The target is a YbjN domain-containing protein from Oscillatoriales, possibly a single domain of it: MAQQSFETFVRNNCAKAGGNIAKLNHREAMLKFIMDSGIEQILYITKYDSILKFSVPSAAVFDSLDKIPHIISSILLTKNAEYKLGEWCLEKIQGKVVYSLMHNVDMNFVDSGYFVNLVSCLVSECDKFDGFLVEAEVGCANLNTLTG

The starting design is a 78-residue minibinder: MKRFIDFSGEIAALALFAVLLARAYEEKEEKKGLSEESKKKIAEIRKEVLEAIKKGELKNYDEVEDAFMDRLREKGLL

This is the structural model for those sequences.
Amino acid sequence: MAQQSFETFVRNNCAKAGGNIAKLNHREAMLKFIMDSGIEQILYITKYDSILKFSVPSAAVFDSLDKIPHIISSILLTKNAEYKLGEWCLEKIQGKVVYSLMHNVDMNFVDSGYFVNLVSCLVSECDKFDGFLVEAEVGCANLNTLTG
Amino acid sequence: MKRFIDFSGEIAALALFAVLLARAYEEKEEKKGLSEESKKKIAEIRKEVLEAIKKGELKNYDEVEDAFMDRLREKGLL
């Protein structure tokens, strides 16, 4: 069995993908990417045995599952069928529900090329979605009509 | 630093849906080749639908979609 540590794996690949390590231990990594948009995308990697869970949380936050607009979830599920890598998911983060672009893969199958391709796809697609979120916020910027 | 945007409010969710609809039709026009006039028309529709949402004239996703589709027909994009 290949025994490269998770920390070594992340250190060897993060800069190749254009990211900076903000947090790293034996099971978790937090990588930061400054996009051309000016938005900072944050990518998390969590290790479960040999499986790596990649997650890029979007800017869209909801108080609970009851607040999730099902039509938007259906649109994102349709986009999932079009992607080569990455899947929109609803993720629970600090008691909130977030649309996150995620992907699971066995660490043993990830070379540097795969890592760069996967990470680039995740952060760029999430950044594109964040752009739509900002557009929606600005488009409805009326103190009496934007509730949160 | 990325800030989070709370979309729990119904109006904000309707606005997001309108923006995503507009983007879907922009992509459709891109696949047909360049049409800056068509993209401008879609941007105008997006603005009008967002204003109607802000005013409370559109109350649900069906109404937002219908308003968008009606304006597309008016501008010859359907």
């Amino acid at each position: 069995m290949a025994q490269q540590s998770f920390e070594t794996f992340v250190r060897n690949n993060c800069a190749k993908a254009g990211g900076n390590i903000a947090k790293l231990n034996h099971r978790e990594a937090m990588l930061k990417f400054i996009m051309d948009s000016g938005i900072e995308q944050i990518l998390y990697i969590t290790k479960y045995d040999s499986i790596l869970k990649f997650s890029v949380p979007s800017a869209a936050v909801f108080d609970s599952l009851d607040k999730i607009p099902h039509i938007i979830s259906s649109i994102l599920l349709t986009k999932n069928a079009e992607y080569k890598l990455g899947e929109w998911c609803l993720e629970k983060i600090q008691g909130k529900v977030v649309y996150s672009l995620m992907h699971n893969v066995d660490m043993n199958f990830v070379d540097s090329g795969y890592f760069v391709n996967l990470v680039s796809c995740l952060v760029s697609e999430c950044d594109k979605f964040d752009g739509f979120l900002v557009e929606a916020e600005v488009g409805c910027a009326n103190l009496n009509t934007l509730t949160g | 630093m990325k800030r989070f945007i709370d979309f729990s409010g119904e109006i904000a969710a309707l606005a997001l849906f309108a923006v995503l609809l507009a983007r879907a039709y922009e992509e459709k026009e891109e696949k047909k080749g360049l049409s800056e006039e068509s993209k401008k028309k879609i941007a105008e529709i997006r603005k009008e639908v967002l204003e109607a949402i802000k005013k409370g004239e559109l109350k649900n996703y069906d109404e937002v979609e219908d308003a968008f589709m009606d304006r597309l027909r008016e501008k010859g994009l359907l």

Every structure and binding effect described here was predicted by computation, and none was measured.

The first mutant carried D6N, in the binder's N-terminal loop, where Asp6 lay close to the like-charged Asp63 of the target. Computed binding went up, and the mutant became the running best. Asn6 formed a hydrogen bond with Asp63, and the binder's Ser8 gained one to the same residue. An amide is about the size of a carboxylate but is neutral and can donate hydrogen bonds, so the edit probably turned a repulsion into an attraction.

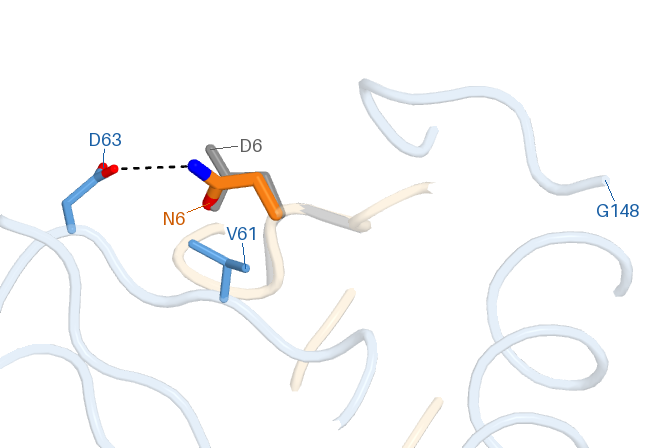
D6N beside the target's Val61 and Asp63, with the old side chain in gray, the new one in orange and target residues in blue. Only one of the repeated predictions is pictured each time, with dashes for its possible hydrogen bonds; a bond that most other predictions lack is treated as absent in the text.

K2F replaced a lysine in the same loop. Lys2 had formed a salt bridge with the target's Asp130, hydrogen-bonded to Gln41 and the backbone of Pro57, and rested against Ser58 and Ala59. The mutant was a poorer predicted binder. Phe2 only grazed the target's Glu40 and Ala59, and its ring, having neither charge nor a donor group, could not replace the lysine's polar bonds.

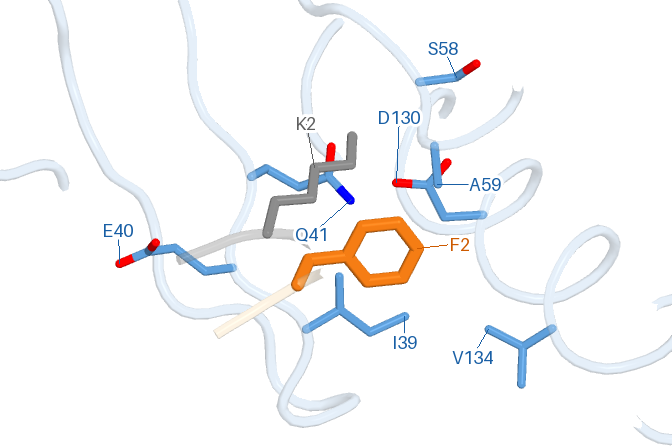
K2F among the target's Glu40, Gln41, Ala59 and Asp130.

N6E put a glutamate in place of the binder's Asn6, the hydrogen-bond partner of the target's Asp63. Predicted affinity decreased sharply. Although Glu6 reached the target's Lys96 for a salt bridge, it brought negative charge back beside Asp63, and the binder's Ser8 lost its hydrogen bonds to that residue. The new ion pair was apparently worth less than the network it disturbed.

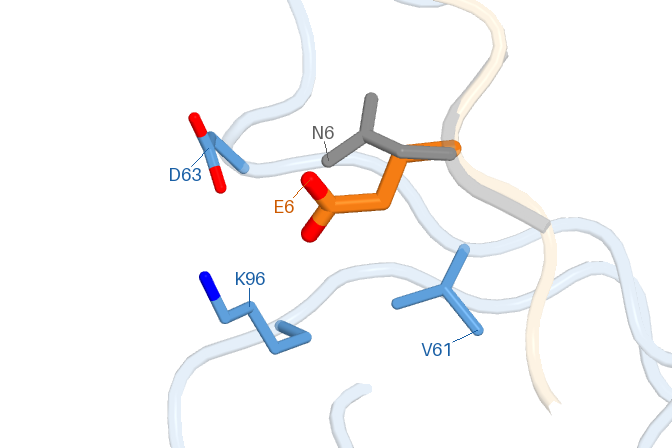
N6E with the target's Asp63 and Lys96.

With K2Q, the binder's Lys2, which linked the target's Gln41, Pro57 and Asp130, became a neutral polar residue. Computed binding went down. Gln2 made no lasting contact with the target, even though glutamine can donate hydrogen bonds. Taken with the phenylalanine result, this suggested that the site depended on the lysine's positive charge, its reach, or both.

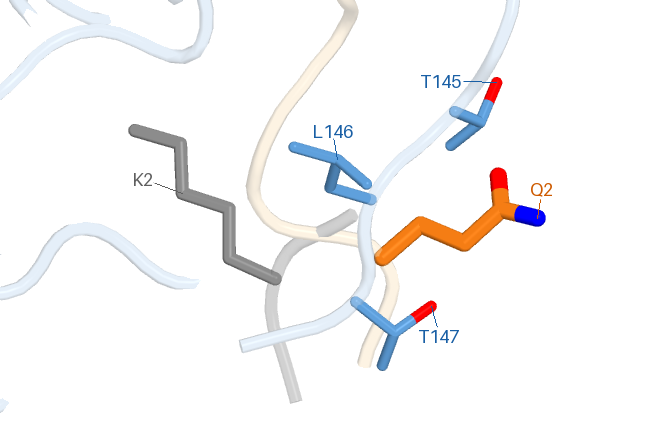
K2Q near the target's Thr145, Leu146 and Thr147, with the old binder laid onto the new pose.

V19M lengthened a side chain in the binder's first helix, where Val19 sat against the target's Phe132, Glu135 and Ala136. This mutant was inferior by the score. Met19 touched the same residues, so the contacts did not explain the decline. One possibility is that a flexible side chain paid more to be held still while gaining no new partner.

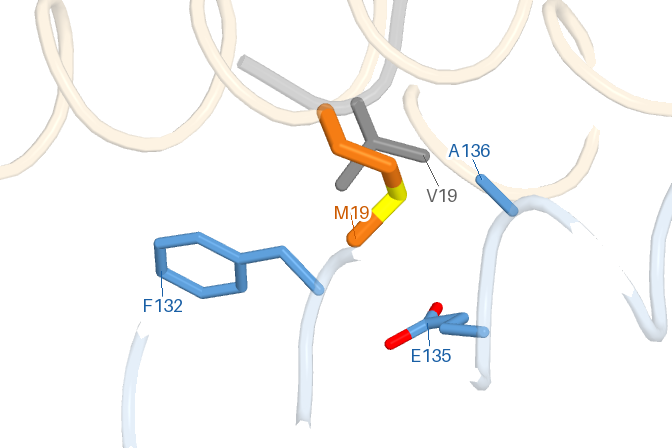
V19M against the target's Phe132, Glu135 and Ala136.

R3W/E27Q/L50M changed the binder's loop and its first and second helices. In the running best, Arg3 only brushed the target's Ala59, Thr147 and Gly148, Glu27 formed a salt bridge with Lys79, and Leu50 lay on Gly139. The result was a much poorer predicted binder. Trp3 settled on the target's Ala59 and Val134 and Met50 stayed on Gly139, but Gln27 scarcely reached Lys79. The broken salt bridge may have contributed, though the three edits could not be judged separately.

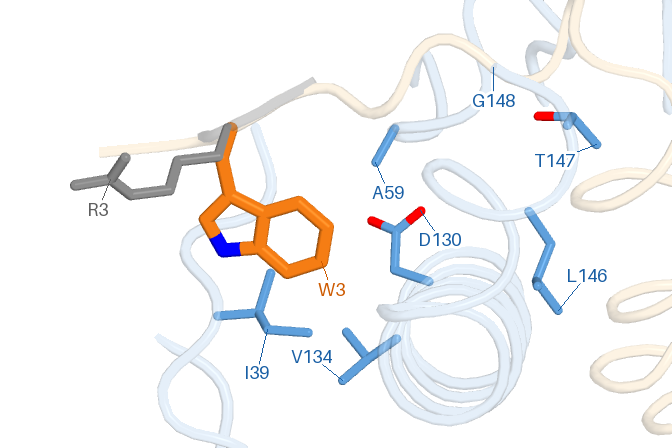
R3W with the target's Ala59, Val134, Thr147 and Gly148.

I5E placed a charge in the binder's loop. Ile5 had paired its backbone with the target's Ala59 and Val61 while its side chain leaned on Leu133 and Glu137. Computed binding went down steeply. The binder shifted on the target, Glu5 held no stable contact, and the binder's Phe4 came away from the target's Ser58 and Ala59. A carboxylate was probably ill suited to a spot between a leucine and another glutamate, and the backbone pairing was lost along with the packing.

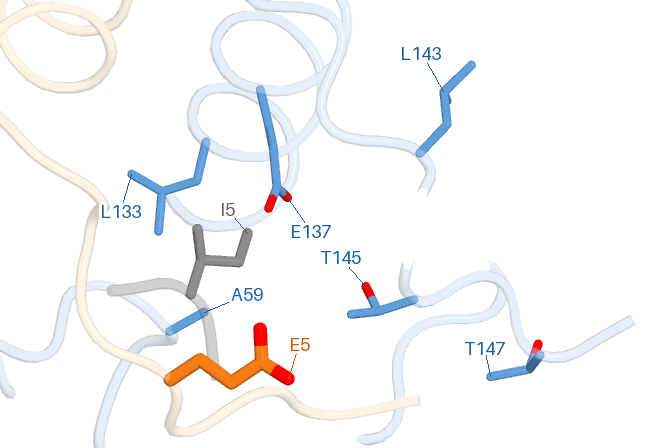
I5E near the target's Ala59, Leu133 and Glu137.

S8A/A12F/F17Q altered the end of the binder's loop and its first helix. Ser8 had hydrogen-bonded to the target's Asp63 and touched Lys67, Ala12 had met Leu143, and Phe17 had covered Ile71 and Ile75. Predicted affinity decreased greatly. Ala8 lost hold of the target, Gln17 kept only Ile71, and Phe12 lay against Glu137 and Cys140. The bond from the binder's Asn6 to the target's Asp63 also disappeared. Removing both a hydroxyl and a hydrophobic cover could account for the drop, but no edit was tested alone.

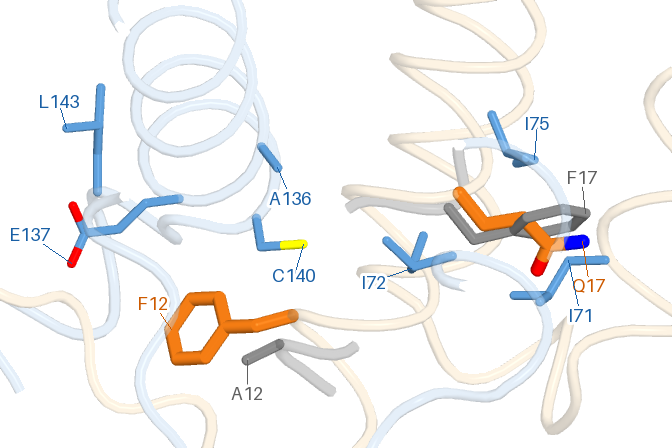
F17Q and A12F with the target's Ile71, Ile75, Glu137 and Cys140.

F7M edited a binder loop residue whose ring sat among the target's Ala60, Phe62, Leu133 and Ala136, and whose backbone bonded to Val61. The mutant was a better predicted binder and took over as the running best. Met7 kept all of these contacts except Ala136, and the binder's Leu16 now reached the target's Phe129. A slimmer, flexible hydrophobic side chain may have let the neighbouring helix settle more closely.

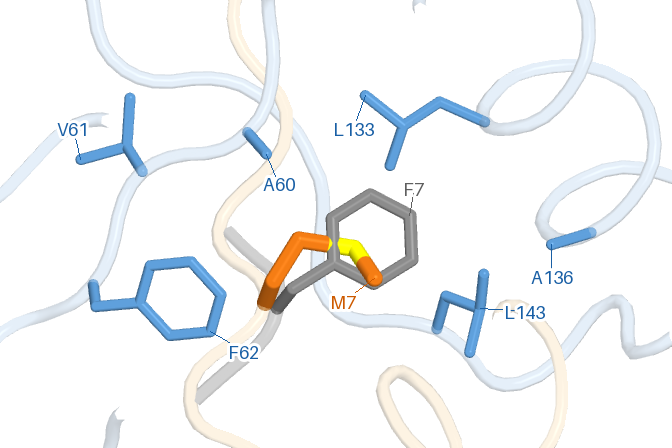
F7M among the target's Ala60, Phe62, Leu133 and Ala136.

F4Q/I5W/M7Y rewrote much of the binder's loop. Phe4 had rested on the target's Ser58, Ala59 and Val61, Ile5 on Leu133 and Glu137, and Met7 on Ala60, Phe62 and Leu133. By the score, this mutant was far inferior. Gln4 gave up Ser58 and Ala59, Trp5 spread onto Ala59, Val134 and Thr145, and Tyr7 left Ala60 while hydrogen-bonding to the backbone of Leu133. The binder also lost the salt bridge from Arg3 to the target's Glu137 and a bond from Ser8 to Asp63. The larger rings may have crowded the loop, or the loss of Phe4 may have been costly.

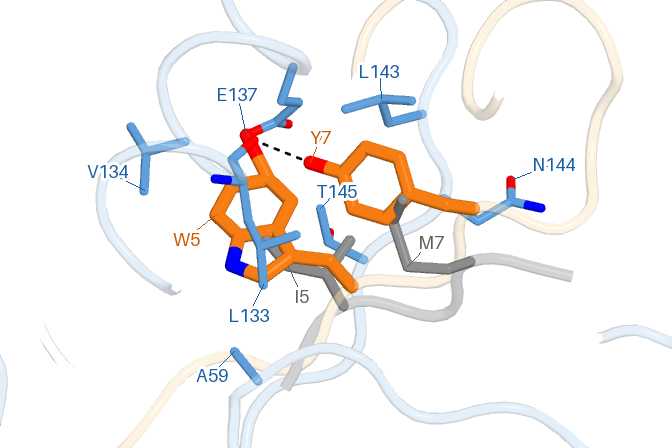
I5W and M7Y with the target's Ala59, Leu133, Val134 and Glu137.

M1N/I11N/K54W touched the binder's N-terminus and its first and second helices. Met1 had made only glancing contact with the target's Glu40, Ile11 had packed against Cys140 and Leu143, and Lys54 had also leaned on Cys140. Predicted affinity decreased. Asn1 formed hydrogen bonds with the target's Lys32 and Glu40, and Trp54 covered Gly139, Cys140 and Ala141, but Asn11 hardly reached Cys140. Those gains perhaps failed to repay the hydrophobic contact lost at position 11, although the combination left the cause open.

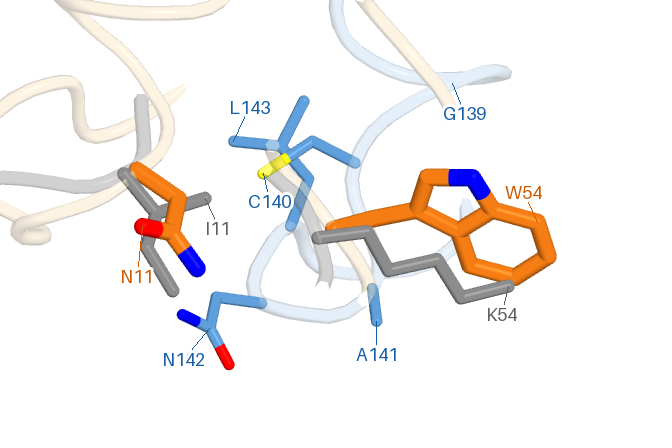
K54W and I11N around the target's Gly139, Cys140, Ala141 and Leu143.

I11M exchanged the binder's Ile11, still on the target's Cys140 and Leu143, for an unbranched hydrophobic residue. Computed binding was essentially unchanged, and the running best stayed as it was. Met11 kept Cys140 but not Leu143, which suggested that the position tolerated another nonpolar shape and that its contact with Leu143 was dispensable.

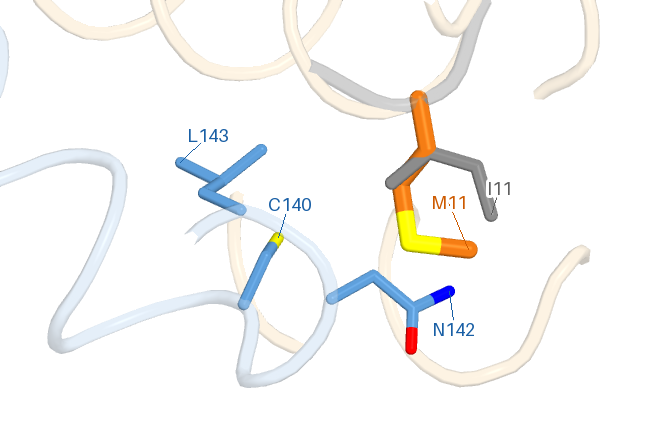
I11M beside the target's Cys140 and Leu143.

I5F/E10P/R23D combined one edit in the binder's loop with two in its first helix. Ile5 had been packing against the target's Leu133 and Glu137, Glu10 had no regular partner, and Arg23 lay on Phe132. Predicted affinity increased, and all three edits entered the running best. Phe5 preserved the backbone pairing and extended its packing to the target's Ala59, Val134 and Leu143. Asp23 stayed on Phe132 and formed salt bridges with Lys79 and Lys128, and the binder's Glu27 also paired with Lys128. Pro10 stayed clear of the target, though proline can be comfortable near the start of a helix. Fuller packing and better charge matching were both plausible causes, but neither was isolated.

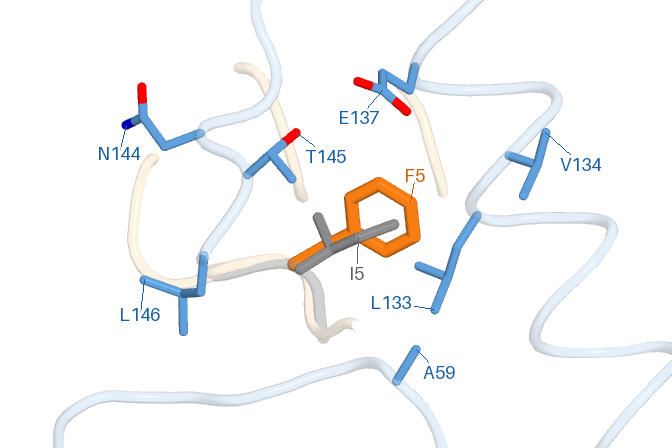
I5F against the target's Ala59, Leu133, Val134 and Glu137.

K2F was then made in this new background, where the binder's Lys2 still bonded to the target's Gln41, Pro57 and Asp130. The mutant was a far poorer predicted binder. This time Phe2 did pack, against the target's Ile42, Pro57 and Ser58, but the lysine's polar bonds were gone. Further along the binder's loop, Phe4 lost its backbone bond to the target's Leu146 and Asn6 its bond to Asp63, hinting that the lysine helped hold the whole segment in place.

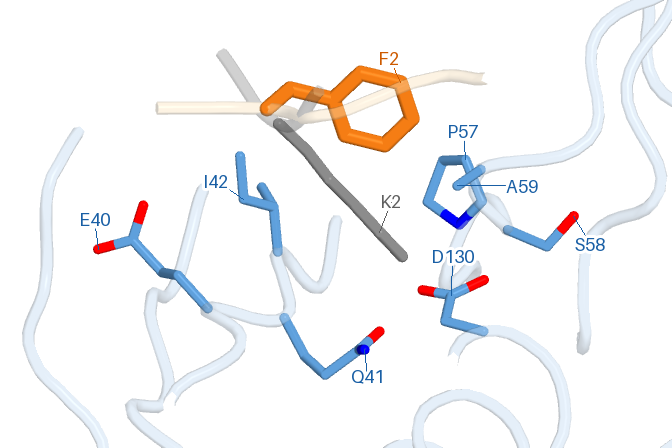
K2F with the target's Gln41, Ile42, Pro57, Ser58 and Asp130.

R3N/L20F/K54Q replaced the binder's Arg3, now resting on the target's Thr145, Leu20, which lay among Ile72, Ile75 and Phe132, and Lys54, which touched Cys140. Computed binding went down markedly. Asn3 made only fleeting contacts, and Gln54 remained on Cys140. Phe20 added the target's Leu76, Lys79 and Phe129 to its neighbours, while the binder's Asp23 lost its salt bridge with Lys79. The ring may have intruded on that ion pair, though the other edits could share the blame.

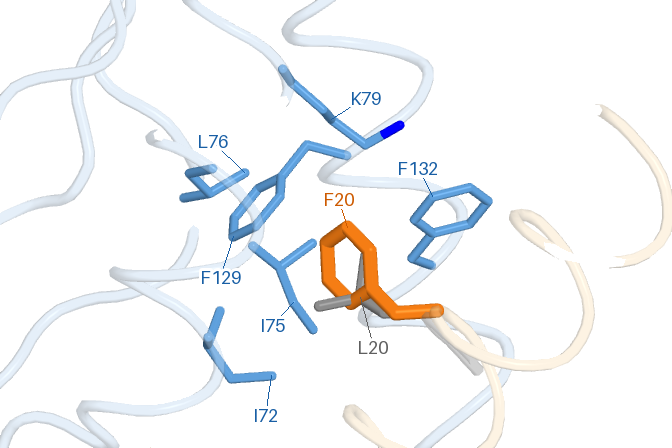
L20F among the target's Ile72, Ile75, Leu76, Lys79, Phe129 and Phe132.

F4E swapped an aromatic loop residue for an acid. The binder's Phe4 had packed against the target's Ala59, Val61 and Leu146 and shared a backbone hydrogen bond with Leu146. The mutant proved inferior by the score. Glu4 retained only Val61, and the binder's Asn6 lost its bonds to the target's Asp63 and Asn144. A charged side chain probably could not hold these nonpolar residues together as the ring had.

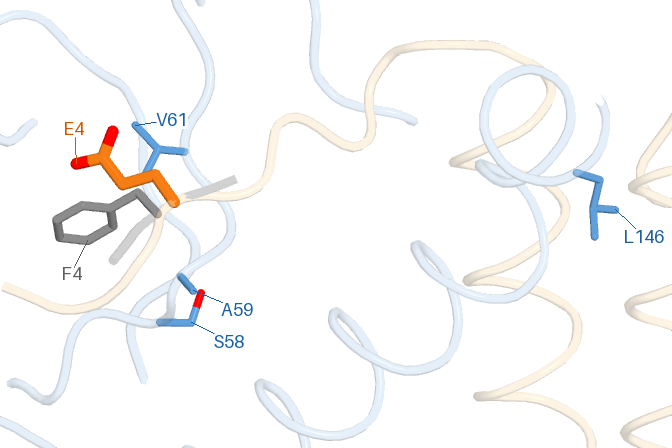
F4E with the target's Ala59, Val61 and Leu146.

A12K/L16T/R46D changed the binder's first and second helices. Ala12 had lightly touched the target's Leu143, Leu16 had nestled among Ile72, Phe129, Phe132 and Leu133, and Arg46 had formed a salt bridge with Glu135. Predicted affinity decreased drastically. The binder could no longer be placed reliably, so no new contacts could be read. Putting a small polar residue in a hydrophobic cluster and turning an acid toward the target's Glu135 were both plausible liabilities.

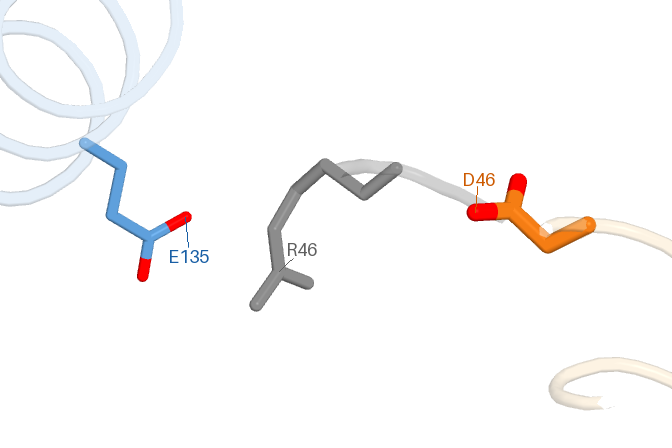
R46D near the target's Glu135, with the mutant laid onto the earlier design's pose.

R46Y changed only the binder's Arg46, the salt-bridge partner of the target's Glu135. This too was a much poorer predicted binder. Again the prediction settled on no trustworthy arrangement of the complex. Because the edit stood alone, it pointed to Arg46 as important, probably through its charge pairing, although a role in supporting the binder's own fold could not be excluded.

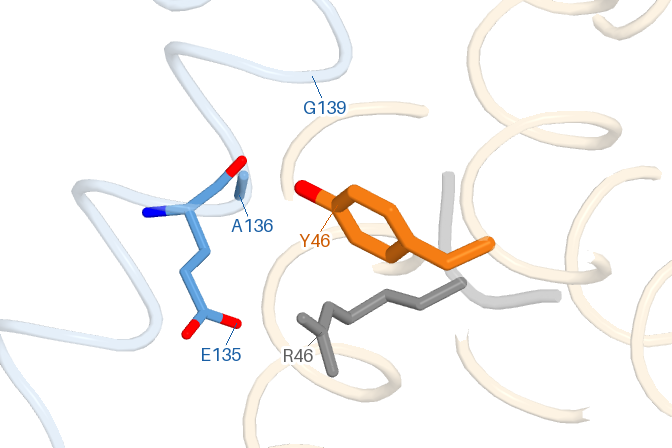
R46Y near the target's Glu135, Ala136 and Gly139, with the mutant laid onto the earlier design's pose.

The best design overall carried I5F/D6N/F7M/E10P/R23D. It was a far better predicted binder than the starting design, and its interface was modelled with confidence.

Its sequence was: MKRFFNMSGPIAALALFAVLLADAYEEKEEKKGLSEESKKKIAEIRKEVLEAIKKGELKNYDEVEDAFMDRLREKGLL

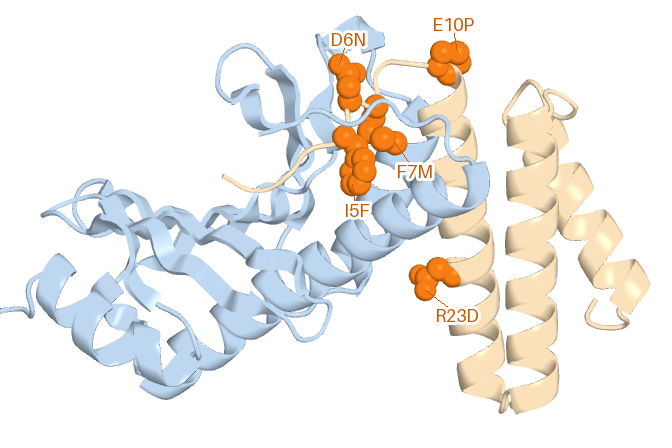
The whole final complex, with the target in pale blue, the binder in pale orange and the side chains that differ from the start as orange spheres.

The predictions favored a binder whose N-terminal loop paired its backbone with the target's Ala59 and Val61 and presented hydrophobic side chains at positions 4, 5 and 7. Phenylalanine suited position 4 and featured at position 5 in the best design, while methionine outperformed phenylalanine at position 7. Around these, the favored polar residues were Lys2, facing the target's Asp130 and Gln41, and the neutral hydrogen-bond donors Asn6 and Ser8, facing Asp63.

On the binder's first helix, the favored design kept Leu16, Phe17, Val19 and Leu20 against the hydrophobic surface around the target's Ile71, Ile72, Ile75 and Phe132, and position 11 accepted either isoleucine or methionine. It set acids at positions 23 and 27 toward the target's lysines, and Arg46 toward Glu135. Apart from Arg46, Val19 and the exchange at position 11, the evidence for these helical positions came from combined edits and was less certain.

The predictions disfavored acids at binder positions 4, 5 and 6, phenylalanine or glutamine at 2, methionine at 19 and tyrosine at 46. Mutants that gained packing from large rings while losing established salt bridges or hydrogen bonds repeatedly came out as poorer predicted binders.